# Designing a minibinder against an archaeal UPF0200 protein

The target was UPF0200 protein ENG17_03785, from a Candidatus Bathyarchaeota archaeon.

Target sequence: MLGIGIVGMPGSGKSIFSTVAKKYGIPVFVMGDAVREEVTNRGLKLTSENLMKVAEDLRRKYGRGAVAVLIVNKLKKLSSKNALPNIVIIEGLRSPEEREILRDFFDKFYIVAIHASPQTRYERILARKRLDDFGSVSELRKRDQKELGFGIGELLAMADFHLVNEDKSIETFTKECEDLLKKILSLDC

Starting binder: DDDNDDDEIEEQLKEIYELKRLIDELDDDDDDDDDDDENKEEKEDIKFILFYMLDDLEEELEKRLLQ

Backbone model:
């Protein structure tokens, strides 16, 4: 089974690649959804108290790689039902630990890095808000530092494939995503 | 265009604020001189898990605001 991990700093446009993959019938598993689904699967409401409780329990059981473990468990359940696709997208990895957990599950696992400059990413984030509360450049820089502290920089630097989402139209970047997806699929066909 | 979209946006904003608050509380706890290395690592791992949820919610909200 082939897995494709999509990695990018906030505002880089990761979801564009995933949207292209969905058009080809490739299912997408978003890392952040796994934690919300775990809360719901436990029969809990999505409150801050329950989110904290679940996060503490997941860390105790699985450590930093907990979110990747949740994704792997979901894929194993699909496999046990003969519903596991040959190819999947995993969107939103942030750490080398998660890369290794996912790499151990898949026969082949590629990382695609989506790049854009901090200025471009911040302009995209700030231009999209309808309320003043979505932050400032200072807050966005702090968020980038937290992402780097989790290890996303290693994933970006060591990725198998690279796309640059800067100074181009969404149509042009979408075409680049499609071309790369086709290239990756041809390597395993 | 859709009243359900406005309600969903407001609910997502509440979730985003609550997650930011939780992460900030854990950052304040990291300033304790009595914390050992394992307790600090545990708090960082919890922040990491919460941050996944925050990033996903913010990206989903950005998509809704573009539509």
């Amino acid at each position: 089974m082939l897995g494709i991990g999509i990695v990018g700093m906030p505002g880089s446009g990761k979801s564009i690649f995933s949207t292209v993959a969905k058009k080809y019938g490739i299912p997408v598993f978003v890392m952040g959804d796994a934690v919300r689904e775990e809360v719901t699967n436990r029969g809990l409401k999505l409150t801050s108290e329950n989110l904290m409780k679940v996060a503490e329990d997941l860390r105790r059981k699985y450590g930093r790689g907990a979110v990747a473990v949740l994704i792997v468990n979901k894929l194993k359940k699909l496999s046990s039902k003969n519903a596991l696709p040959n190819i999947v997208i995993i969107e939103g990895l942030r750490s080398p630990e998660e890369r290794e957990i996912l790499r151990d599950f898949f026969d082949k696992f590629y990382i695609v890095a989506i790049h854009a400059s901090p200025q471009t990413r911040y302009e995209r984030i700030l231009a999209r808000k309808r309320l003043d509360d979505f932050g400032s450049v200072s807050e966005l820089r702090k968020r980038d530092q937290k992402e780097l502290g989790f290890g996303i920089g290693e994933l970006l630097a060591m990725a198998d494939f690279h796309l640059v989402n800067e100074d181009k139209s969404i149509e042009t970047f979408t075409k680049e995503c499609e071309d790369l997806l086709k290239k990756i699929l041809s390597l395993d066909c | 265009d859709d009243d359900n979209d406005d309600d969903e946006i407001e609910e997502q904003l509440k979730e985003i604020y609550e997650l930011k608050r939780l992460i900030d509380e854990l950052d304040d706890d990291d300033d304790d001189d009595d914390d050992d290395d394992e307790n600090k690592e545990e708090k960082e791992d919890i922040k990491f898990i919460l941050f996944y949820m925050l990033d996903d919610l913010e990206e989903e909200l950005e998509k809704r605001l573009l539509q």

Binding was never measured; every structure and outcome described here came from a predictive model.

## Helix 1 and the far end of helix 2

Carrying Glu18Met and Glu62Tyr, the binder in the first trial was predicted to bind better than the starting design, and it became the best design so far. In helix 1, Glu18 had only grazed the target's Ser48, whereas methionine rested against Thr47 and Ser48. In helix 2, Glu62 had formed a salt bridge with the target's Arg128. Tyrosine instead lay against Gly13, Ile16 and Arg124 and hydrogen-bonded to Asn165. Both sites plausibly suited more nonpolar surface, though neither substitution could be credited alone.

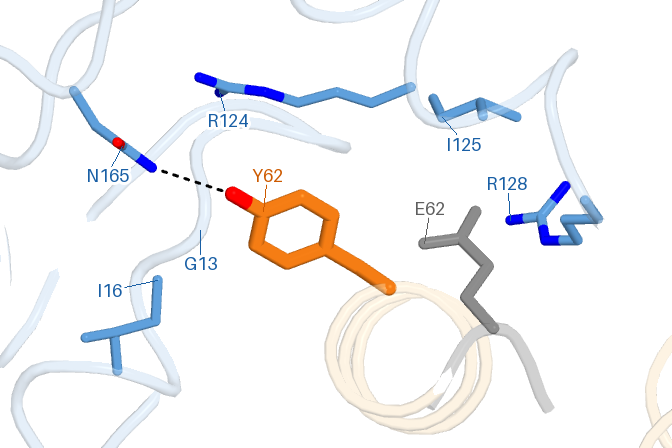
Glu62Tyr near Gly13, Ile16, Arg124, Arg128 and Asn165, with the old side chain gray, the new one orange and target residues blue. Only one of the repeated predictions is pictured each time, with dashes for its possible hydrogen bonds; the text counts only contacts that most of the models share.

Benchmarked against the best design so far, the Lys63His and Leu65Val variant ranked about equally for predicted binding and was not kept. Lys63 had touched the target's Ser15; histidine hydrogen-bonded to it and reached Ile16. The shorter valine kept the target's Arg128 but lost Ala127, and the binder's Tyr62 lost the target's Ile16. Gains and losses may have cancelled.

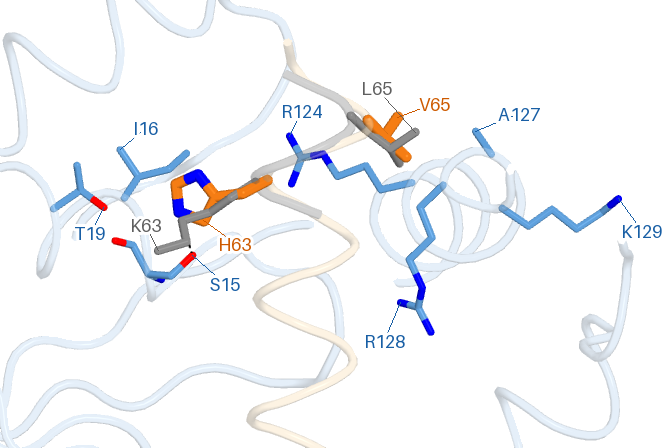
Lys63His and Leu65Val beside the target's Ser15, Ile16, Ala127 and Arg128.

## The aspartates of helix 2 and the middle of helix 1

Versus the best design so far, Leu54Met with Asp55Thr was predicted to bind about equally well, and the pair was set aside. Methionine loosened the contact that Leu54 had made with the target's Arg143. Threonine exchanged Asp55's salt bridges to the target's Lys14 and Arg143 for a hydrogen bond to Arg94. An acid looked natural in so basic a site, but it was apparently dispensable here.

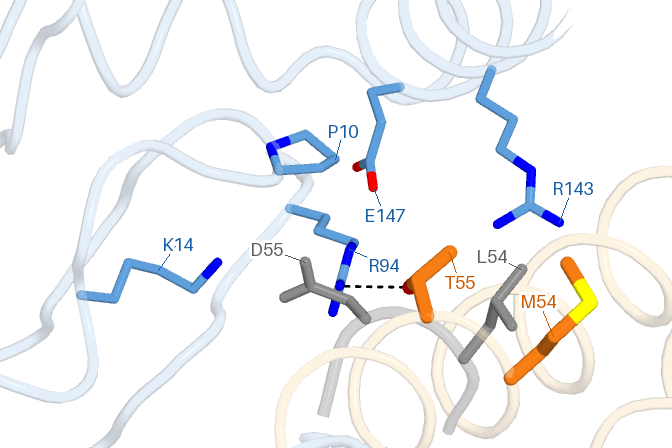
Asp55Thr and Leu54Met among the target's Lys14, Arg94 and Arg143.

Where Lys20Pro and Asp45Glu were made, predicted affinity fell steeply, and both were discarded. Lys20 had hydrogen-bonded to the backbone of the target's Phe134, and Asp45 had bridged its Arg59 and Arg64. The variant could not be placed reliably on the target, so there were no new contacts to read. Proline lacks the amide hydrogen a helix needs, making damage to helix 1 the likelier cause, although the longer acid was not cleared.

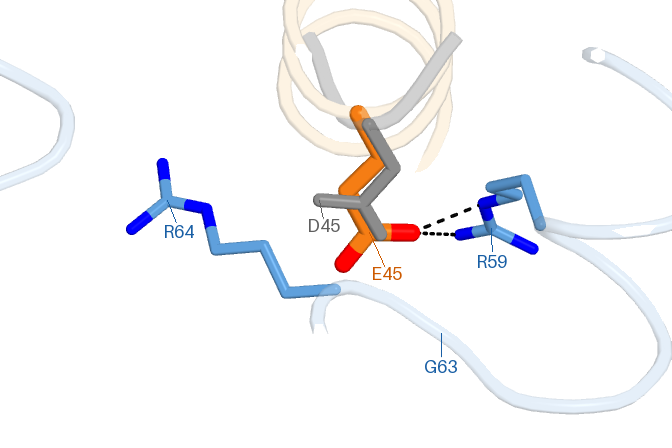
Asp45Glu beside the target's Arg59 and Arg64.

Predicted binding after Tyr17Leu was essentially unchanged, and the tyrosine stayed. It had skimmed the target's Asp132 and Asp133, while leucine settled against Asp133. A hydrocarbon side chain has little to offer an acidic loop, which may be why the closer contact earned nothing.

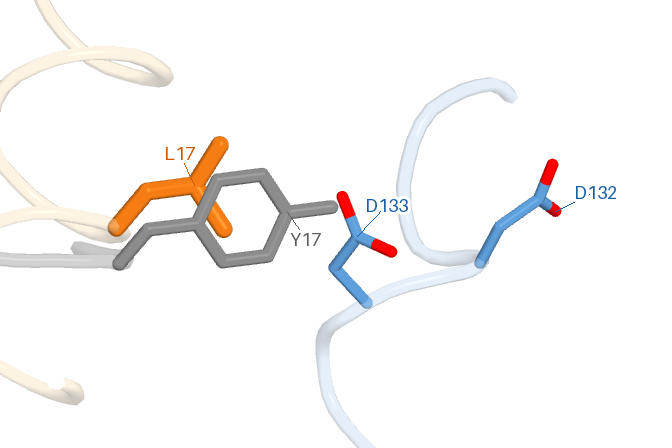
Tyr17Leu next to the target's Asp132 and Asp133.

## The center of helix 2 and the surrounding contacts

Carrying Phe48Leu, the binder was improved in predicted binding and became the best design so far. Phenylalanine had touched the target's Arg64, Arg94, Ser95, Glu98 and Phe150. Leucine kept both arginines and Phe150 but withdrew from Ser95 and Glu98. Nearby, the binder's Lys47 gained the target's Phe150, and its Tyr52 gained Gly92. Because this substitution came alone, the credit was its own. I would infer that the ring had crowded a partly polar site and that leucine let the helix seat more comfortably.

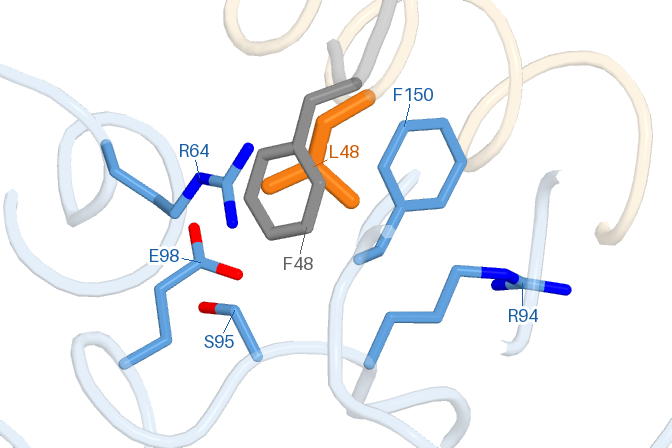
Phe48Leu among the target's Arg64, Arg94, Ser95, Glu98 and Phe150.

Benchmarked against this design, the Ile16Phe and Met18Ile variant ranked lower for predicted binding and was dropped. The binder's Ile16 had lacked a steady partner, and phenylalanine found the target's Phe134. Isoleucine at 18, however, kept only Ser48 of the target and lost Thr47, while the binder's Glu15 lost contacts with the target's Arg36 and Leu46. Methionine's flexible reach may have mattered, or the new ring may have shifted helix 1.

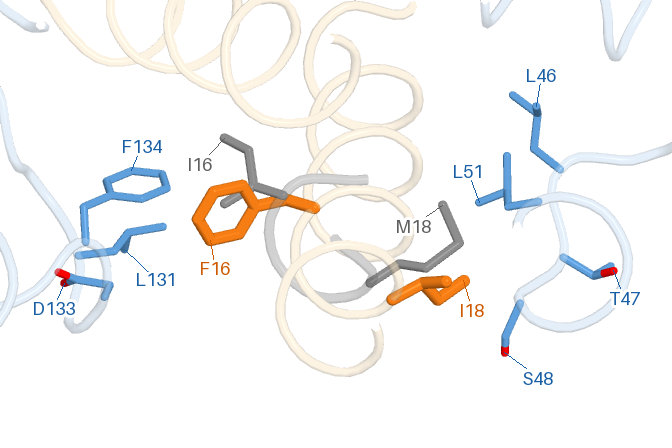
Met18Ile and Ile16Phe with the target's Thr47, Ser48 and Phe134.

Versus the best design so far, Ile9Arg with Leu65Phe was expected to bind about equally well, so neither was retained. Ile9 had leaned on the target's Arg130, whereas arginine, sharing its charge, found no lasting partner. Phenylalanine at 65 added the target's Ala127 to leucine's contact with Arg128. Taken with the earlier valine, this suggested that position 65 tolerated a range of hydrophobic sizes.

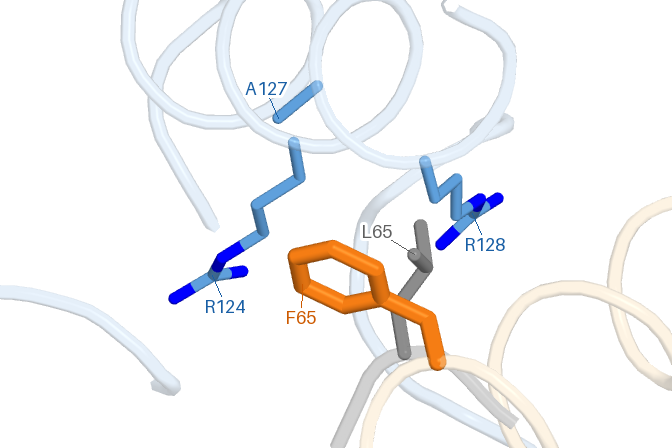
Leu65Phe near the target's Arg124, Ala127 and Arg128.

Where Lys47Gln and Tyr52Ala were made, predicted affinity climbed, giving a new best design so far. Glutamine traded lysine's contact with the target's Phe150 for a hydrogen bond to Lys146, removing a positive charge beside a basic surface. Tyr52 had reached the target's Met31, Val67, Gly92, Leu93, Arg94 and Glu98, hydrogen-bonding to Glu98 and the Arg94 backbone. Alanine kept only Met31.

Meanwhile, the binder's Ile49 picked up the target's Val67, and its Glu44 formed a salt bridge with Arg64. The tyrosine may have been too bulky despite its hydrogen bonds, or the glutamine may have supplied the gain; the trial did not separate them.

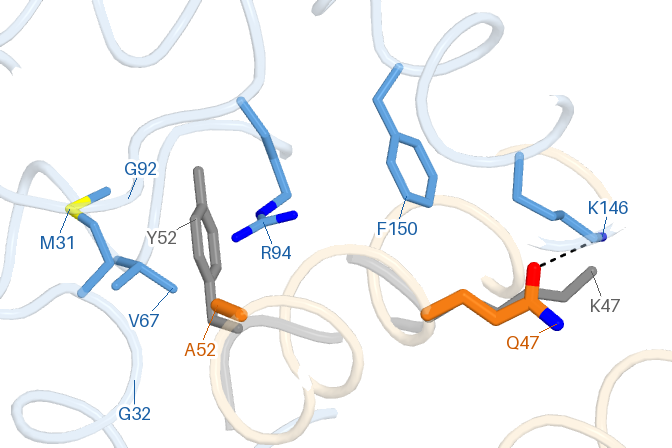
Tyr52Ala and Lys47Gln with the target's Met31, Val67, Arg94, Lys146 and Phe150.

Predicted binding after Glu44Ser and Asp55Glu was reduced, and the pair was rejected. Serine replaced the salt bridge to the target's Arg64 with a hydrogen bond. Glutamate at 55 lost aspartate's bridges to the target's Lys14, Arg94 and Arg143, lying instead against Pro10 and Arg94, close to the like-charged Glu147. Since threonine had been tolerated here, lost bridges alone were an incomplete explanation. A longer acid may have fitted poorly, though Ser44 could also have contributed.

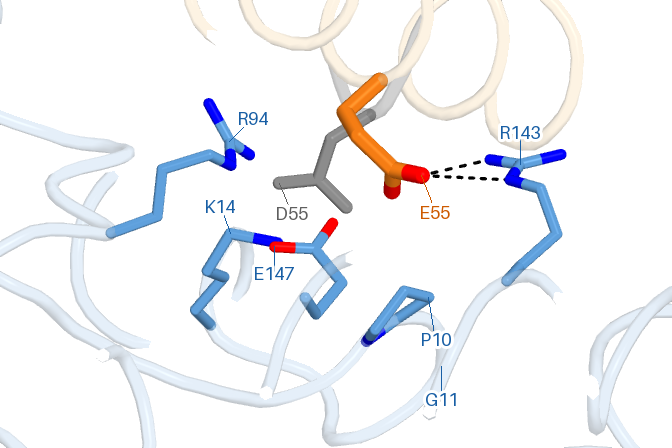
Asp55Glu among the target's Pro10, Lys14, Arg94, Arg143 and Glu147.

## The binder's ends and the flanks of helix 2

Carrying Asp3Glu, the binder was about unchanged in predicted binding, and the substitution was not adopted. Neither acid held a steady contact with the target, so a slightly longer side chain at the N-terminus presumably had little to affect.

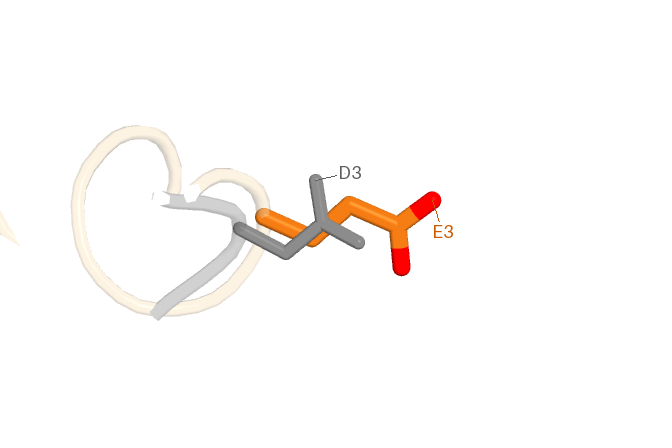
Asp3Glu, with no target residue close enough to draw.

Benchmarked against the best design so far, the Phe51Tyr variant ranked about level for predicted binding and was left behind. Both rings lay against the target's Arg143, Lys146 and Phe150. The ring appeared to do the work, with the hydroxyl adding no evident hydrogen bond.

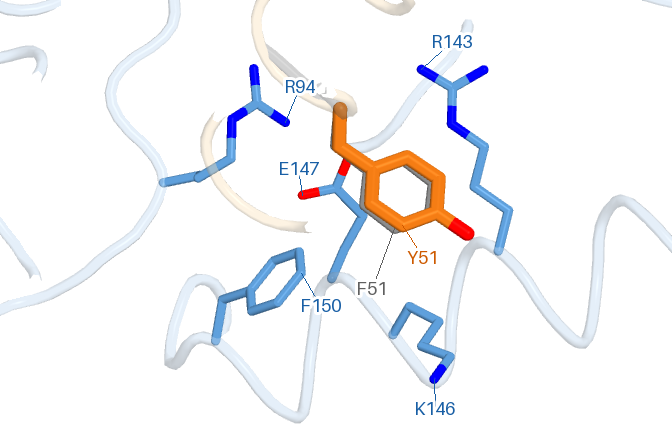
Phe51Tyr against the target's Arg143, Lys146 and Phe150.

Versus the best design so far, Glu41Gln with Leu66Gln was predicted to bind much the same and was not carried forward. Glu41 had brushed the target's Arg59, and glutamine brushed Arg59 and Arg64. At 66, glutamine kept leucine's contact with the target's Ile170 but lost Ile16. Both positions seemed too peripheral to matter much.

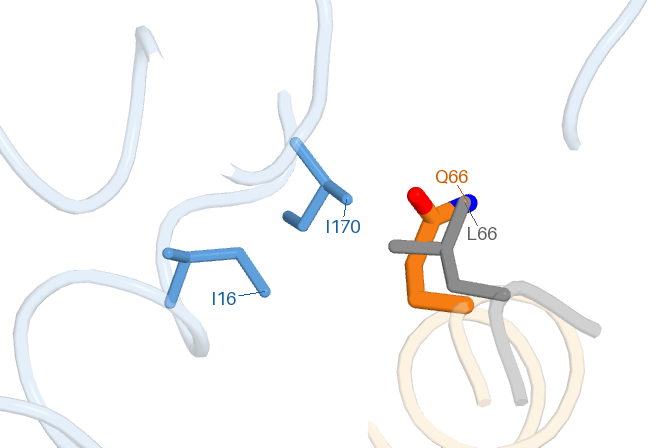
Leu66Gln beside the target's Ile16 and Ile170.

Where Gln12Leu and Asp56Ser were made, predicted affinity was roughly preserved, and the best design so far stood. Neither residue at 12 engaged the target steadily. Asp56 had touched the target's Val30, bridged Arg36 and hydrogen-bonded to the Asp33 backbone, but it also sat near Asp33's negative charge. Serine simply rested against Gly32. Relief of that repulsion may have offset the lost bonds.

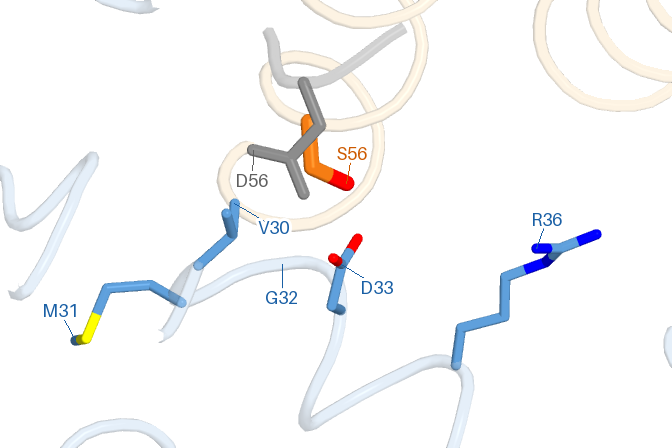
Asp56Ser near the target's Val30, Gly32, Asp33 and Arg36.

Predicted binding after Asp6Met and Phe51Tyr was again about unchanged, and neither was kept. Methionine gave up Asp6's salt bridge to the target's Arg130 and found no stable replacement, while Tyr51 once more matched phenylalanine's contacts. As Phe51Tyr had been neutral alone, that bridge probably contributed little.

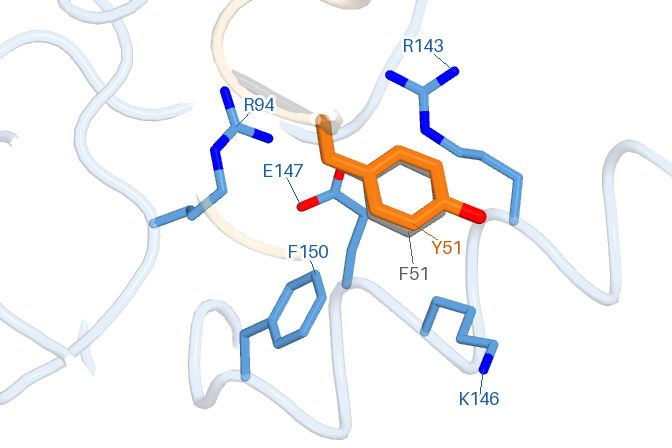
Phe51Tyr with the target's Arg94, Arg143, Lys146 and Phe150.

## The complete interface

The best design overall came from the ninth trial and carried Glu18Met, Lys47Gln, Phe48Leu, Tyr52Ala and Glu62Tyr. It was predicted to bind far better than the starting design, with a confidently modelled interface.

Final binder: DDDNDDDEIEEQLKEIYMLKRLIDELDDDDDDDDDDDENKEEKEDIQLILFAMLDDLEEELYKRLLQ

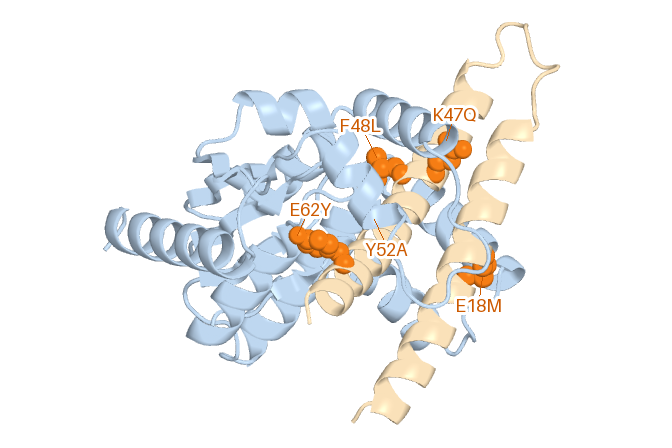
The final complex, with the target pale blue, the binder pale orange and the side chains that differ from the start as orange spheres.

## What this target wants from a binder

The predictions favored an interface carried mainly by helix 2, with modest side chains at its center. Leucine beat phenylalanine at binder position 48, and alanine at 52 did well together with glutamine at 47. Position 51 accepted either phenylalanine or tyrosine against the target's Arg143, Lys146 and Phe150. The binder's Ile46, Ile49, Leu50 and Met53, never varied, covered the target's Val35, Leu51, Met52 and Ala55. Farther out, the favored pair was methionine at 18, against the target's Thr47 and Ser48, and tyrosine at 62, against its Gly13, Ile16 and Arg124.

Acids complemented the target's basic patches in the models: Asp45 faced Arg59 and Arg64, Asp55 faced Lys14, Arg94 and Arg143, and Glu59 faced Lys14. Not every salt bridge was needed, and binder positions 3, 6, 12, 17, 41, 65 and 66 appeared permissive.

The predictions argued most strongly against proline at 20 combined with glutamate at 45. They also disfavored glutamate at 55 with serine at 44, and phenylalanine at 16 with isoleucine at 18. Throughout, how well a side chain fitted seemed a better guide than how much of the target it touched.